Side-chain swaps in a minibinder against an archaeal zinc binding domain protein

The target was the methyltransferase putative zinc binding domain-containing protein from Candidatus Woesearchaeota archaeon.

Target sequence, possibly one domain of the protein: MSTKPMKPLSKPKQTVDLSKADTLQCEECDNYLFITSYVIKRISAILSPTGQEGLVPVQVYSCGNCGAVPKKLLEGSGLET

Starting minibinder: SYMLRDQMENNLRILDMSGDPRLRREYMREAERAMERAEREGDILRGMRELNKIYIRYFLRMMAN

Modelled complex:
């Protein structure tokens, strides 16, 4: 048991109680388990720098129940589908 | 945070397939700035989004070469 200082000139060590923290939930179905997955964007031959269709793999977290990706991960990124 | 670093390292693994050390170095510079901002603001999900936005730009550049 650490002793309390006689003078309160130093900050006590902070601890985090996870039972008080909110659990992130799927925006669509409220499930709270997420998995890592990939969004694969197909780039048309016209847009591709090689002149051929290309695939861009982008790692995201997705809902383990319904597959939804948190909007904050996607907003303004070009990954919205 | 470890989630942001894990995301950055996964993106780097893919970008490193180019064999271009300049592309790796430039991506890392931008990615670390985005990670620092996200940690300062306490918004990890937005930080991961920003890492992916940066990664997409560098991936497209890698494809052009």
């Amino acid at each position: 048991m650490s002793t309390k200082p006689m003078k309160p000139l130093s900050k006590p060590k902070q601890t985090v109680d996870l039972s008080k923290a909110d659990t992130l939930q799927c925006e669509e179905c409220d499930n709270y388990l997420f998995i890592t997955s990939y969004v694969i964007k197909r780039i048309s031959a016209i847009l591709s720098p090689t002149g051929q269709e290309g695939l861009v793999p982008v790692q995201v977290y997705s809902c383990g129940n319904c597959g939804a990706v948190p909007k904050k991960l996607l907003e303004g990124s070009g990954l919205e589908t | 945070s470890y989630m942001l670093r894990d995301q950055m390292e996964n993106n780097l693994r893919i970008l490193d397939m180019s064999g271009d050390p300049r592309l790796r170095r430039e991506y890392m510079r931008e990615a670390e700035r985005a990670m620092e901002r996200a940690e300062r603001e306490g918004d990890i999900l937005r930080g991961m989004r920003e890492l992916n936005k940066i990664y997409i730009r560098y991936f497209l550049r890698m494809m052009a070469n």

All structures and binding effects here were computed rather than measured, and they may be mistaken.

Variant 1. The swaps p.Asn10Pro in binder helix 1 and p.Leu45Ala, p.Arg46Glu and p.Tyr55Met in helix 3 were together predicted to destabilize the complex greatly. In the starting design, Asn10 had hydrogen-bonded to target Tyr38 and Gln59, Leu45 and Arg46 had rested against target Lys72, and Tyr55 had engaged target Pro57 and Val58. The variant could not be placed reliably on the target. Proline tends to disrupt helices, but no single swap could be blamed. The starting design remained the parent, meaning the best design so far, on which the next variant was built.

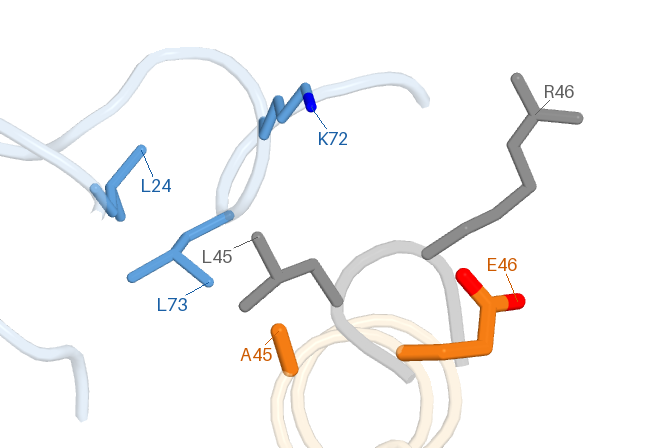
The binder swaps p.Leu45Ala and p.Arg46Glu, with old side chains in gray, new ones in orange, and target Leu24, Lys72 and Leu73 in blue. In every panel, a dashed line is a polar contact in that particular model; the text goes by what most predictions agree on, which may be fewer bonds.

Variant 2. Predicted binding was essentially unchanged by p.Phe59Val, toward the end of binder helix 3. The phenylalanine had lain against target Val56 and Pro57, whereas valine kept only the Val56 contact. An aromatic ring therefore seemed dispensable at this nonpolar patch, but the swap offered no gain and was not kept.

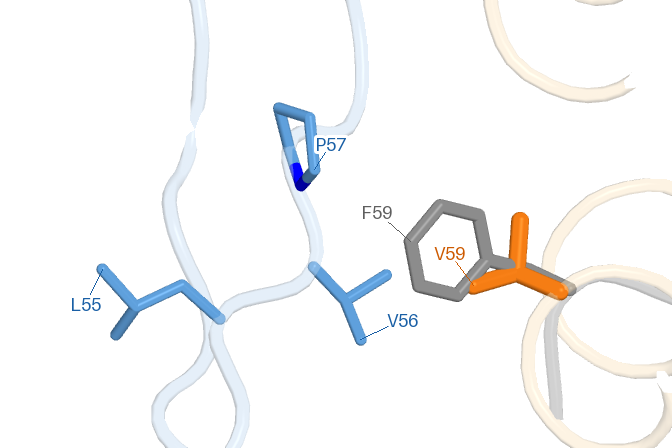
The binder swap p.Phe59Val beside target Leu55, Val56 and Pro57.

Variant 3. In binder helix 3, p.Tyr55Glu was predicted to impair binding severely. The tyrosine had hydrogen-bonded to the backbone of target Pro57 and packed against both Pro57 and Val58. With glutamate, no dependable model of the complex emerged. A likely reason was that a charged carboxylate can neither cover a nonpolar surface as a ring does nor donate a hydrogen bond to a backbone carbonyl.

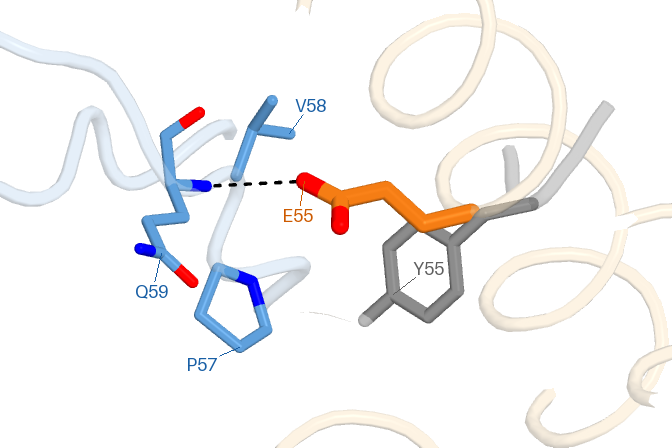
Target Pro57, Val58 and Gln59 around the binder swap p.Tyr55Glu.

Variant 4. The swap p.Arg46Gln, near the start of binder helix 3, left the predicted stability of the complex about where it was. Glutamine leaned on target Lys72 as arginine had. Removing a positive charge next to a lysine might have been expected to help, but it was not enough here, and the parent kept its arginine.

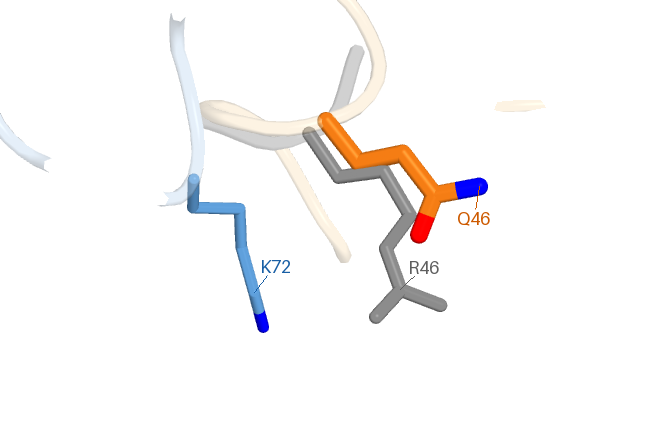
The binder swap p.Arg46Gln next to target Lys72.

Variant 5. With p.Tyr55Trp in binder helix 3, the complex was predicted to be destabilized. The variant's position on the target was uncertain, so it was unclear whether anything replaced the tyrosine's backbone hydrogen bond to target Pro57 or its packing on Pro57 and Val58. Aromatic character alone was apparently insufficient. Together with the glutamate result, this suggested that the site favored the particular size of tyrosine and the placement of its hydroxyl.

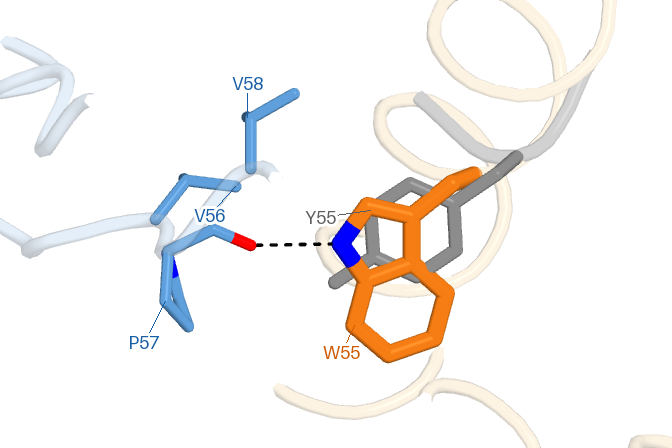
The binder swap p.Tyr55Trp with target Val56, Pro57 and Val58.

Variant 6. Early in binder helix 3, p.Arg46Ala was predicted to improve binding. Alanine still touched target Lys72, and binder Arg49 gained a hydrogen bond to that lysine's backbone, although binder Asn10 lost its bond to target Tyr38. Since glutamine had removed the same charge without benefit, charge relief was unlikely to be the whole explanation. Dropping a long, flexible side chain may have let this end of the helix settle against the target. This variant became the parent.

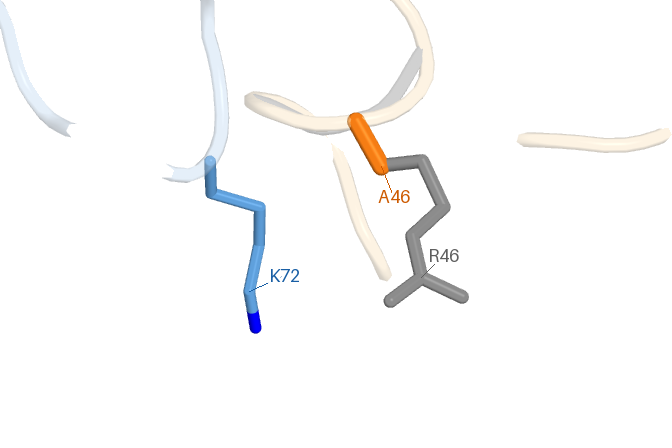
Target Lys72 beside the binder swap p.Arg46Ala.

Variant 7. Lengthening an amide side chain in binder helix 1, through p.Asn10Gln, made no appreciable difference to predicted binding. Asparagine had both touched and hydrogen-bonded to target Gln59, while glutamine kept the contact without the bond. That bond probably contributed little, as is common where water can serve as an alternative partner. The swap was not carried forward.

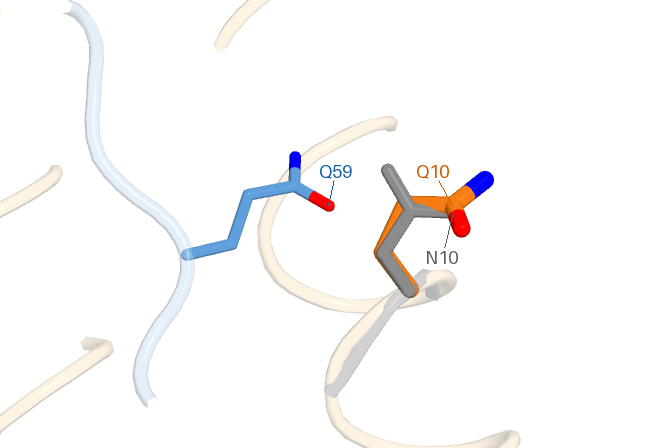
The binder swap p.Asn10Gln next to target Gln59.

Variant 8. The swap p.Phe59Leu in binder helix 3 was predicted to destabilize the complex strongly. Leucine stayed against target Val56 but gave up Pro57, and binder Tyr55 also lost its packing on that proline. Valine had given up Pro57 without penalty in the earlier parent, so that loss alone did not explain the result. The disturbance of Tyr55, one helical turn away, may have mattered more. Even a conservative swap can alter how a neighbor sits.

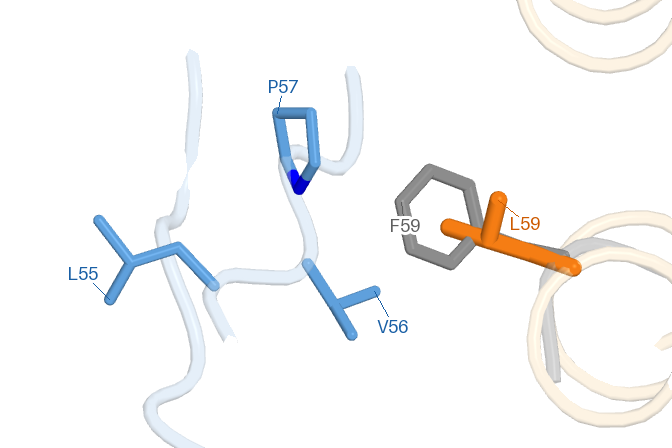
Target Leu55, Val56 and Pro57 around the binder swap p.Phe59Leu.

Variant 9. Combining p.Asn10Ile in binder helix 1 with p.Leu45Ile, p.Met48Trp and p.Arg49Gln in helix 3 was predicted to impair binding greatly. In the parent, Asn10, Leu45 and Met48 had met target Gln59, Lys72 and Tyr61, respectively. Binder Arg49 had stretched along target Lys72 to Glu75, forming a salt bridge with the glutamate. No trustworthy bound arrangement was found for the variant. The bulky tryptophan may have crowded the interface, but its effect could not be separated from the others.

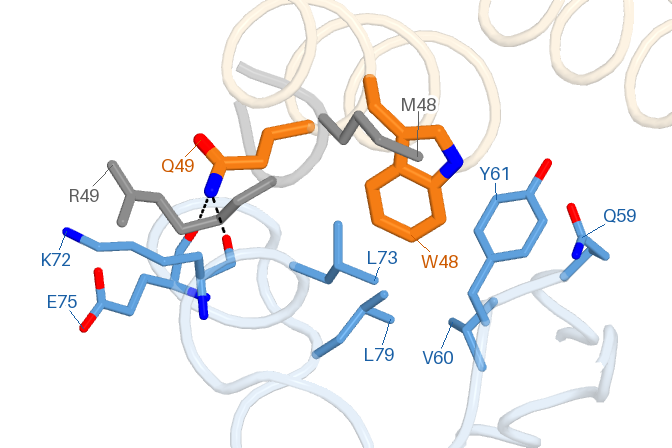
The binder swaps p.Arg49Gln and p.Met48Trp among target residues including Tyr61, Lys72, Leu73 and Glu75.

Variant 10. Introducing p.Met48Glu into binder helix 3 was predicted to destabilize the complex. Methionine had packed against target Tyr61, whereas glutamate lay against target Leu73. Binder Asn10 regained its hydrogen bond to target Tyr38, which evidently did not compensate. A flexible, nonpolar side chain probably suited the space beside a ring and a leucine better than a carboxylate, which is costly to take out of water.

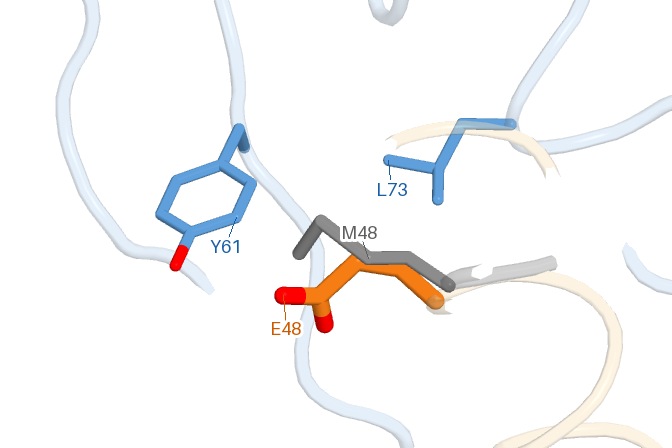
The binder swap p.Met48Glu with target Tyr61 and Leu73.

Variant 11. This variant carried p.Asp6Tyr in binder helix 1, p.Tyr27Phe in helix 2, and p.Leu45Glu and p.Ala46Glu in helix 3, and the set was predicted to impair binding severely. Binder Asp6 had only grazed target Gln59 and Tyr61, Tyr27 had made no consistent target contact, and Leu45 and Ala46 had touched target Lys72. Glutamates near a lysine might seem promising, yet the complex could not be modelled with confidence. Losing nonpolar contact with the lysine's hydrocarbon stem was one possible cause, though the swaps were not tested separately.

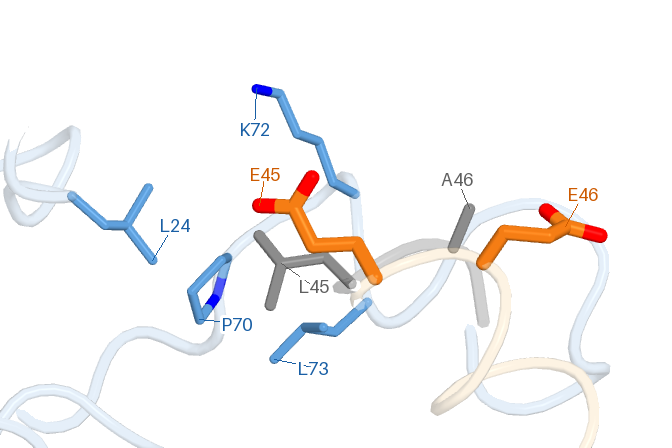
The binder swaps p.Leu45Glu and p.Ala46Glu near target Leu24, Pro70, Lys72 and Leu73.

Variant 12. The swap p.Arg49Asn in binder helix 3 was predicted to stabilize the complex. Asparagine gave up the arginine's salt bridge and packing with target Glu75 and hydrogen-bonded to that residue's backbone instead. It preserved the backbone bond to target Lys72 and the packing on Leu73 and Leu74. Binder Lys53 also gained a bond to the Glu75 backbone, while binder Ala46 eased away from Lys72. A short amide matched to the target's main chain seemed to be worth more than a flexible ion pair. The variant, carrying Ala46 and Asn49, became the parent.

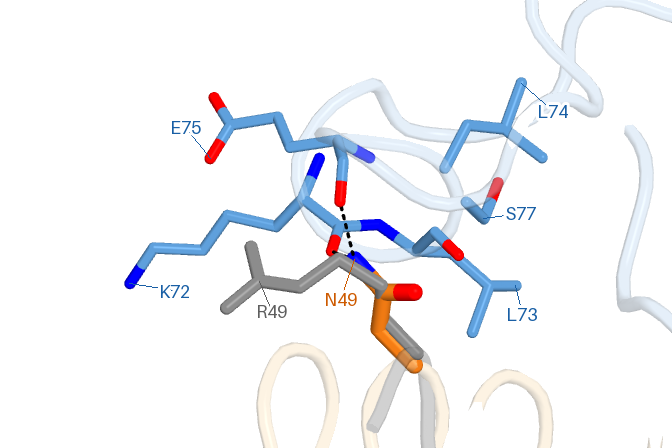
The binder swap p.Arg49Asn alongside target Lys72, Leu73, Leu74, Glu75 and Ser77.

Variant 13. Together, p.Met17Arg in binder helix 1 and p.Ile44Val, p.Ala46Ile and p.Tyr58Phe in helix 3 were predicted to improve binding. Ile46 packed against target Lys72, which alanine had by now only brushed, while the other swapped positions had no lasting target contact before or after. Binder Ile56 gained packing on target Leu79, and binder Asp43 lost its packing on Lys72. Renewed nonpolar contact at position 46 was a plausible contributor, but the other swaps could have acted through the binder's own fold. All four were carried into the new parent.

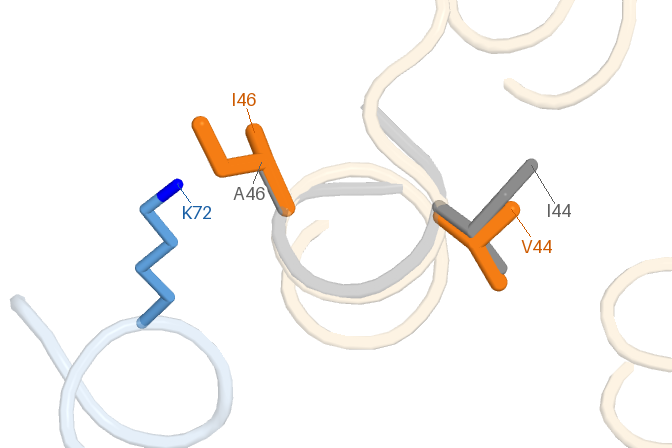
The binder swaps p.Ala46Ile and p.Ile44Val with target Lys72.

Variant 14. Predicted stability held about level with p.Leu45Met in binder helix 3. Leucine had rested on target Lys72, and the longer methionine reached target Leu24, Pro70 and Leu73 as well. The wider contact brought no benefit, perhaps because it was offset by the cost of ordering a more flexible side chain. The parent retained leucine.

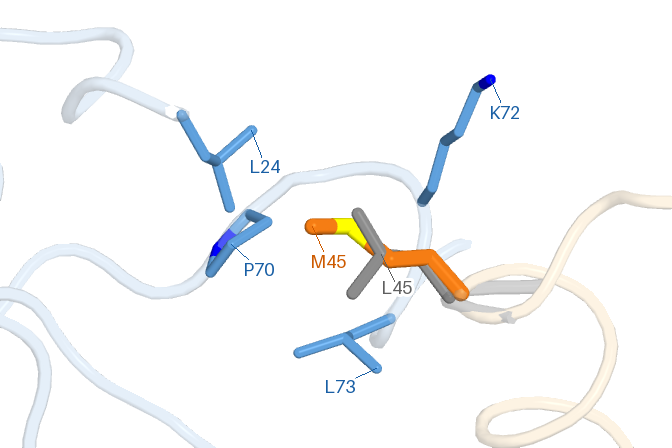
Target Leu24, Pro70, Lys72 and Leu73 around the binder swap p.Leu45Met.

Variant 15. In binder helix 1, p.Gln7Phe was predicted to be roughly neutral for binding. Glutamine had hydrogen-bonded to the backbone of target Gln59. Phenylalanine packed against target Gln59 and Tyr61 and bonded to Gln59 through its own backbone. Binder Asn10 and Asn11 also gained bonds to Gln59, but binder Asn49 and Ile56 lost their packing on target Leu74 and Leu79, respectively. Gains along helix 1 appeared to balance losses along helix 3, and the swap was not kept.

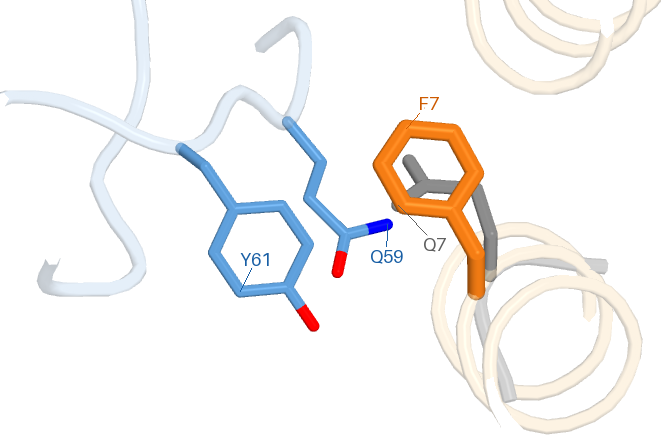
The binder swap p.Gln7Phe beside target Gln59 and Tyr61.

Variant 16. The swap p.Met48Arg in binder helix 3 was predicted to destabilize the complex greatly. In this parent, methionine had nestled against both target Tyr61 and Leu73, and the arginine variant yielded no reliable placement. Side chains of either charge had now fared worse than methionine, suggesting that this site called for nonpolar packing.

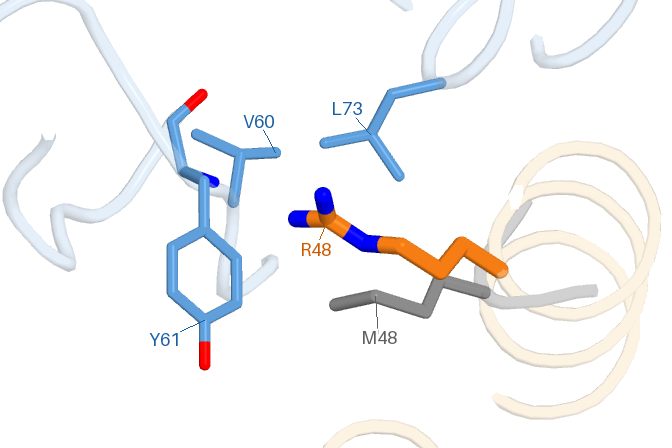
The binder swap p.Met48Arg, overlaid on the parent's bound position, with target Val60, Tyr61 and Leu73.

Variant 17. Back in binder helix 1, p.Gln7Val was predicted to impair binding. Valine lost the glutamine's hydrogen bond to the target Gln59 backbone and made only glancing contact with Gln59 and Tyr61. Binder Asn10 gained bonds to target Tyr38 and Gln59, and binder Leu45 reached target Pro70, but binder Asn49 slipped off target Leu74. Position 7 seemed to need enough reach to engage the target strand, which glutamine and phenylalanine had. Valine's modest helix propensity may also have counted against it.

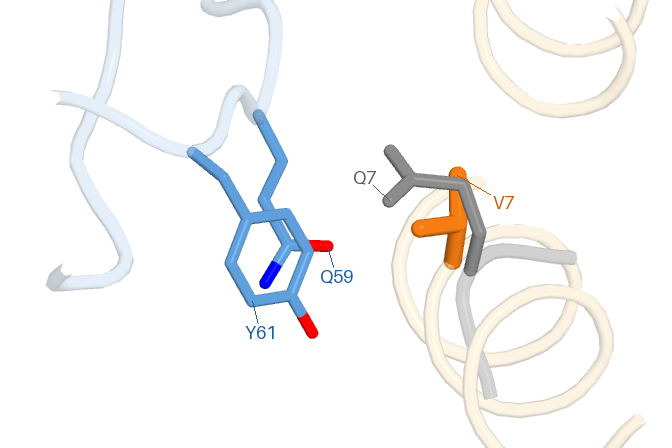
Target Gln59 and Tyr61 near the binder swap p.Gln7Val.

Variant 18. With p.Asn49His in binder helix 3, binding was predicted to be severely impaired. Asparagine had hydrogen-bonded to the backbones of target Lys72 and Glu75 while touching Leu73 and Leu74. How the histidine variant would sit remained unresolved. Histidine can form hydrogen bonds too, but its rigid ring may have been unable either to match the compact amide or to bend into place as arginine had.

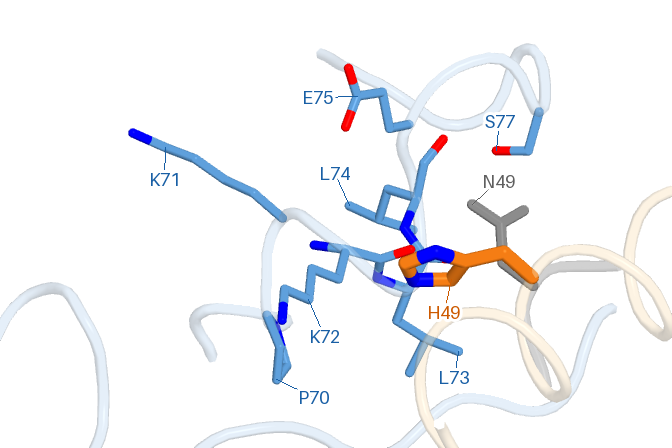
The binder swap p.Asn49His, overlaid on the parent's bound position, with target Pro70 through Glu75 and Ser77.

Variant 19. The charge reversal p.Lys53Glu, midway along binder helix 3, was predicted to destabilize the complex strongly. Lysine had bonded to the backbone of target Glu75 and lain along Gly76 and Ser77, whereas glutamate scarcely reached Gly76. Binder Asn49 lost its bond to target Lys72 and its contact with Leu74, and binder Ile56 left target Leu79. Farther along, binder Leu60 gained contact with target Ile43 and Pro49, and binder Ala64 with target Thr50. Unable to donate the lysine's hydrogen bond, and possibly repelled by Glu75, glutamate may have shifted the helix away from this loop.

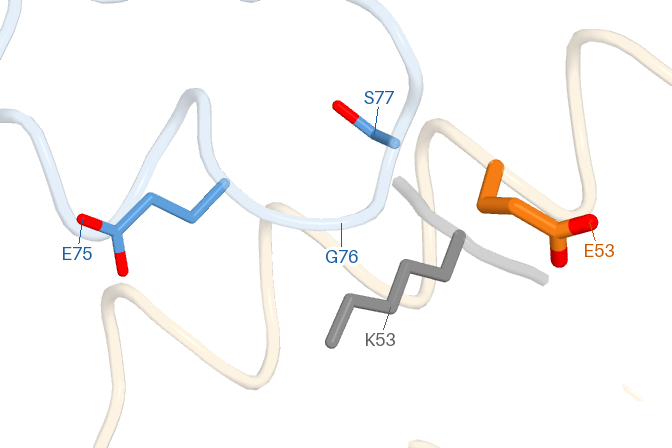
The binder swap p.Lys53Glu beside target Glu75, Gly76 and Ser77.

The best design overall was variant 13, which differed from the start by p.Met17Arg, p.Ile44Val, p.Arg46Ile, p.Arg49Asn and p.Tyr58Phe. These swaps together were predicted to improve binding greatly, and the interface was modelled with confidence.

Final minibinder: SYMLRDQMENNLRILDRSGDPRLRREYMREAERAMERAEREGDVLIGMNELNKIYIRFFLRMMAN

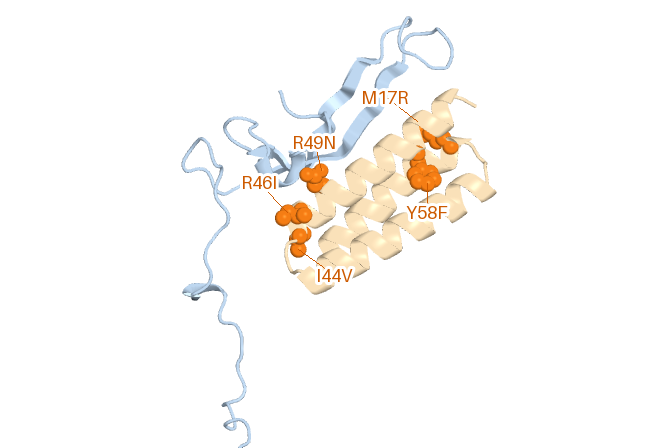
The whole final complex, with the target in pale blue, the binder in pale orange, and side chains that differ from the start as orange spheres.

The predictions favored a binder whose helix 3 combined hydrogen bonds to the target's backbone with close nonpolar packing. Along target Lys72 to Ser77, they favored a compact asparagine at binder position 49 and a lysine at 53. Along the target strand from Val56 to Tyr61, they favored tyrosine at binder position 55 and a flexible, nonpolar methionine at 48. Phenylalanine served at binder position 59, where valine was tolerated in the starting design. Binder Asn52 and Ile56 also met this strand, and binder Asp43 formed a salt bridge with target Lys72, but these positions were never varied.

Beside target Lys72, the predictions favored nonpolar binder side chains: leucine or methionine at 45, and alanine or isoleucine at 46, although isoleucine was tested only with other swaps. In binder helix 1, position 7 did best with the reach of glutamine or phenylalanine, and position 10 accepted either amide.

The binder choices to avoid, according to the predictions, were a charge at 48, histidine at 49, glutamate at 53 or 55, tryptophan at 55, leucine at 59 and valine at 7. Extra contacts alone did not ensure better predicted binding, and what seemed to matter more was whether a side chain fitted while leaving its neighbors in place.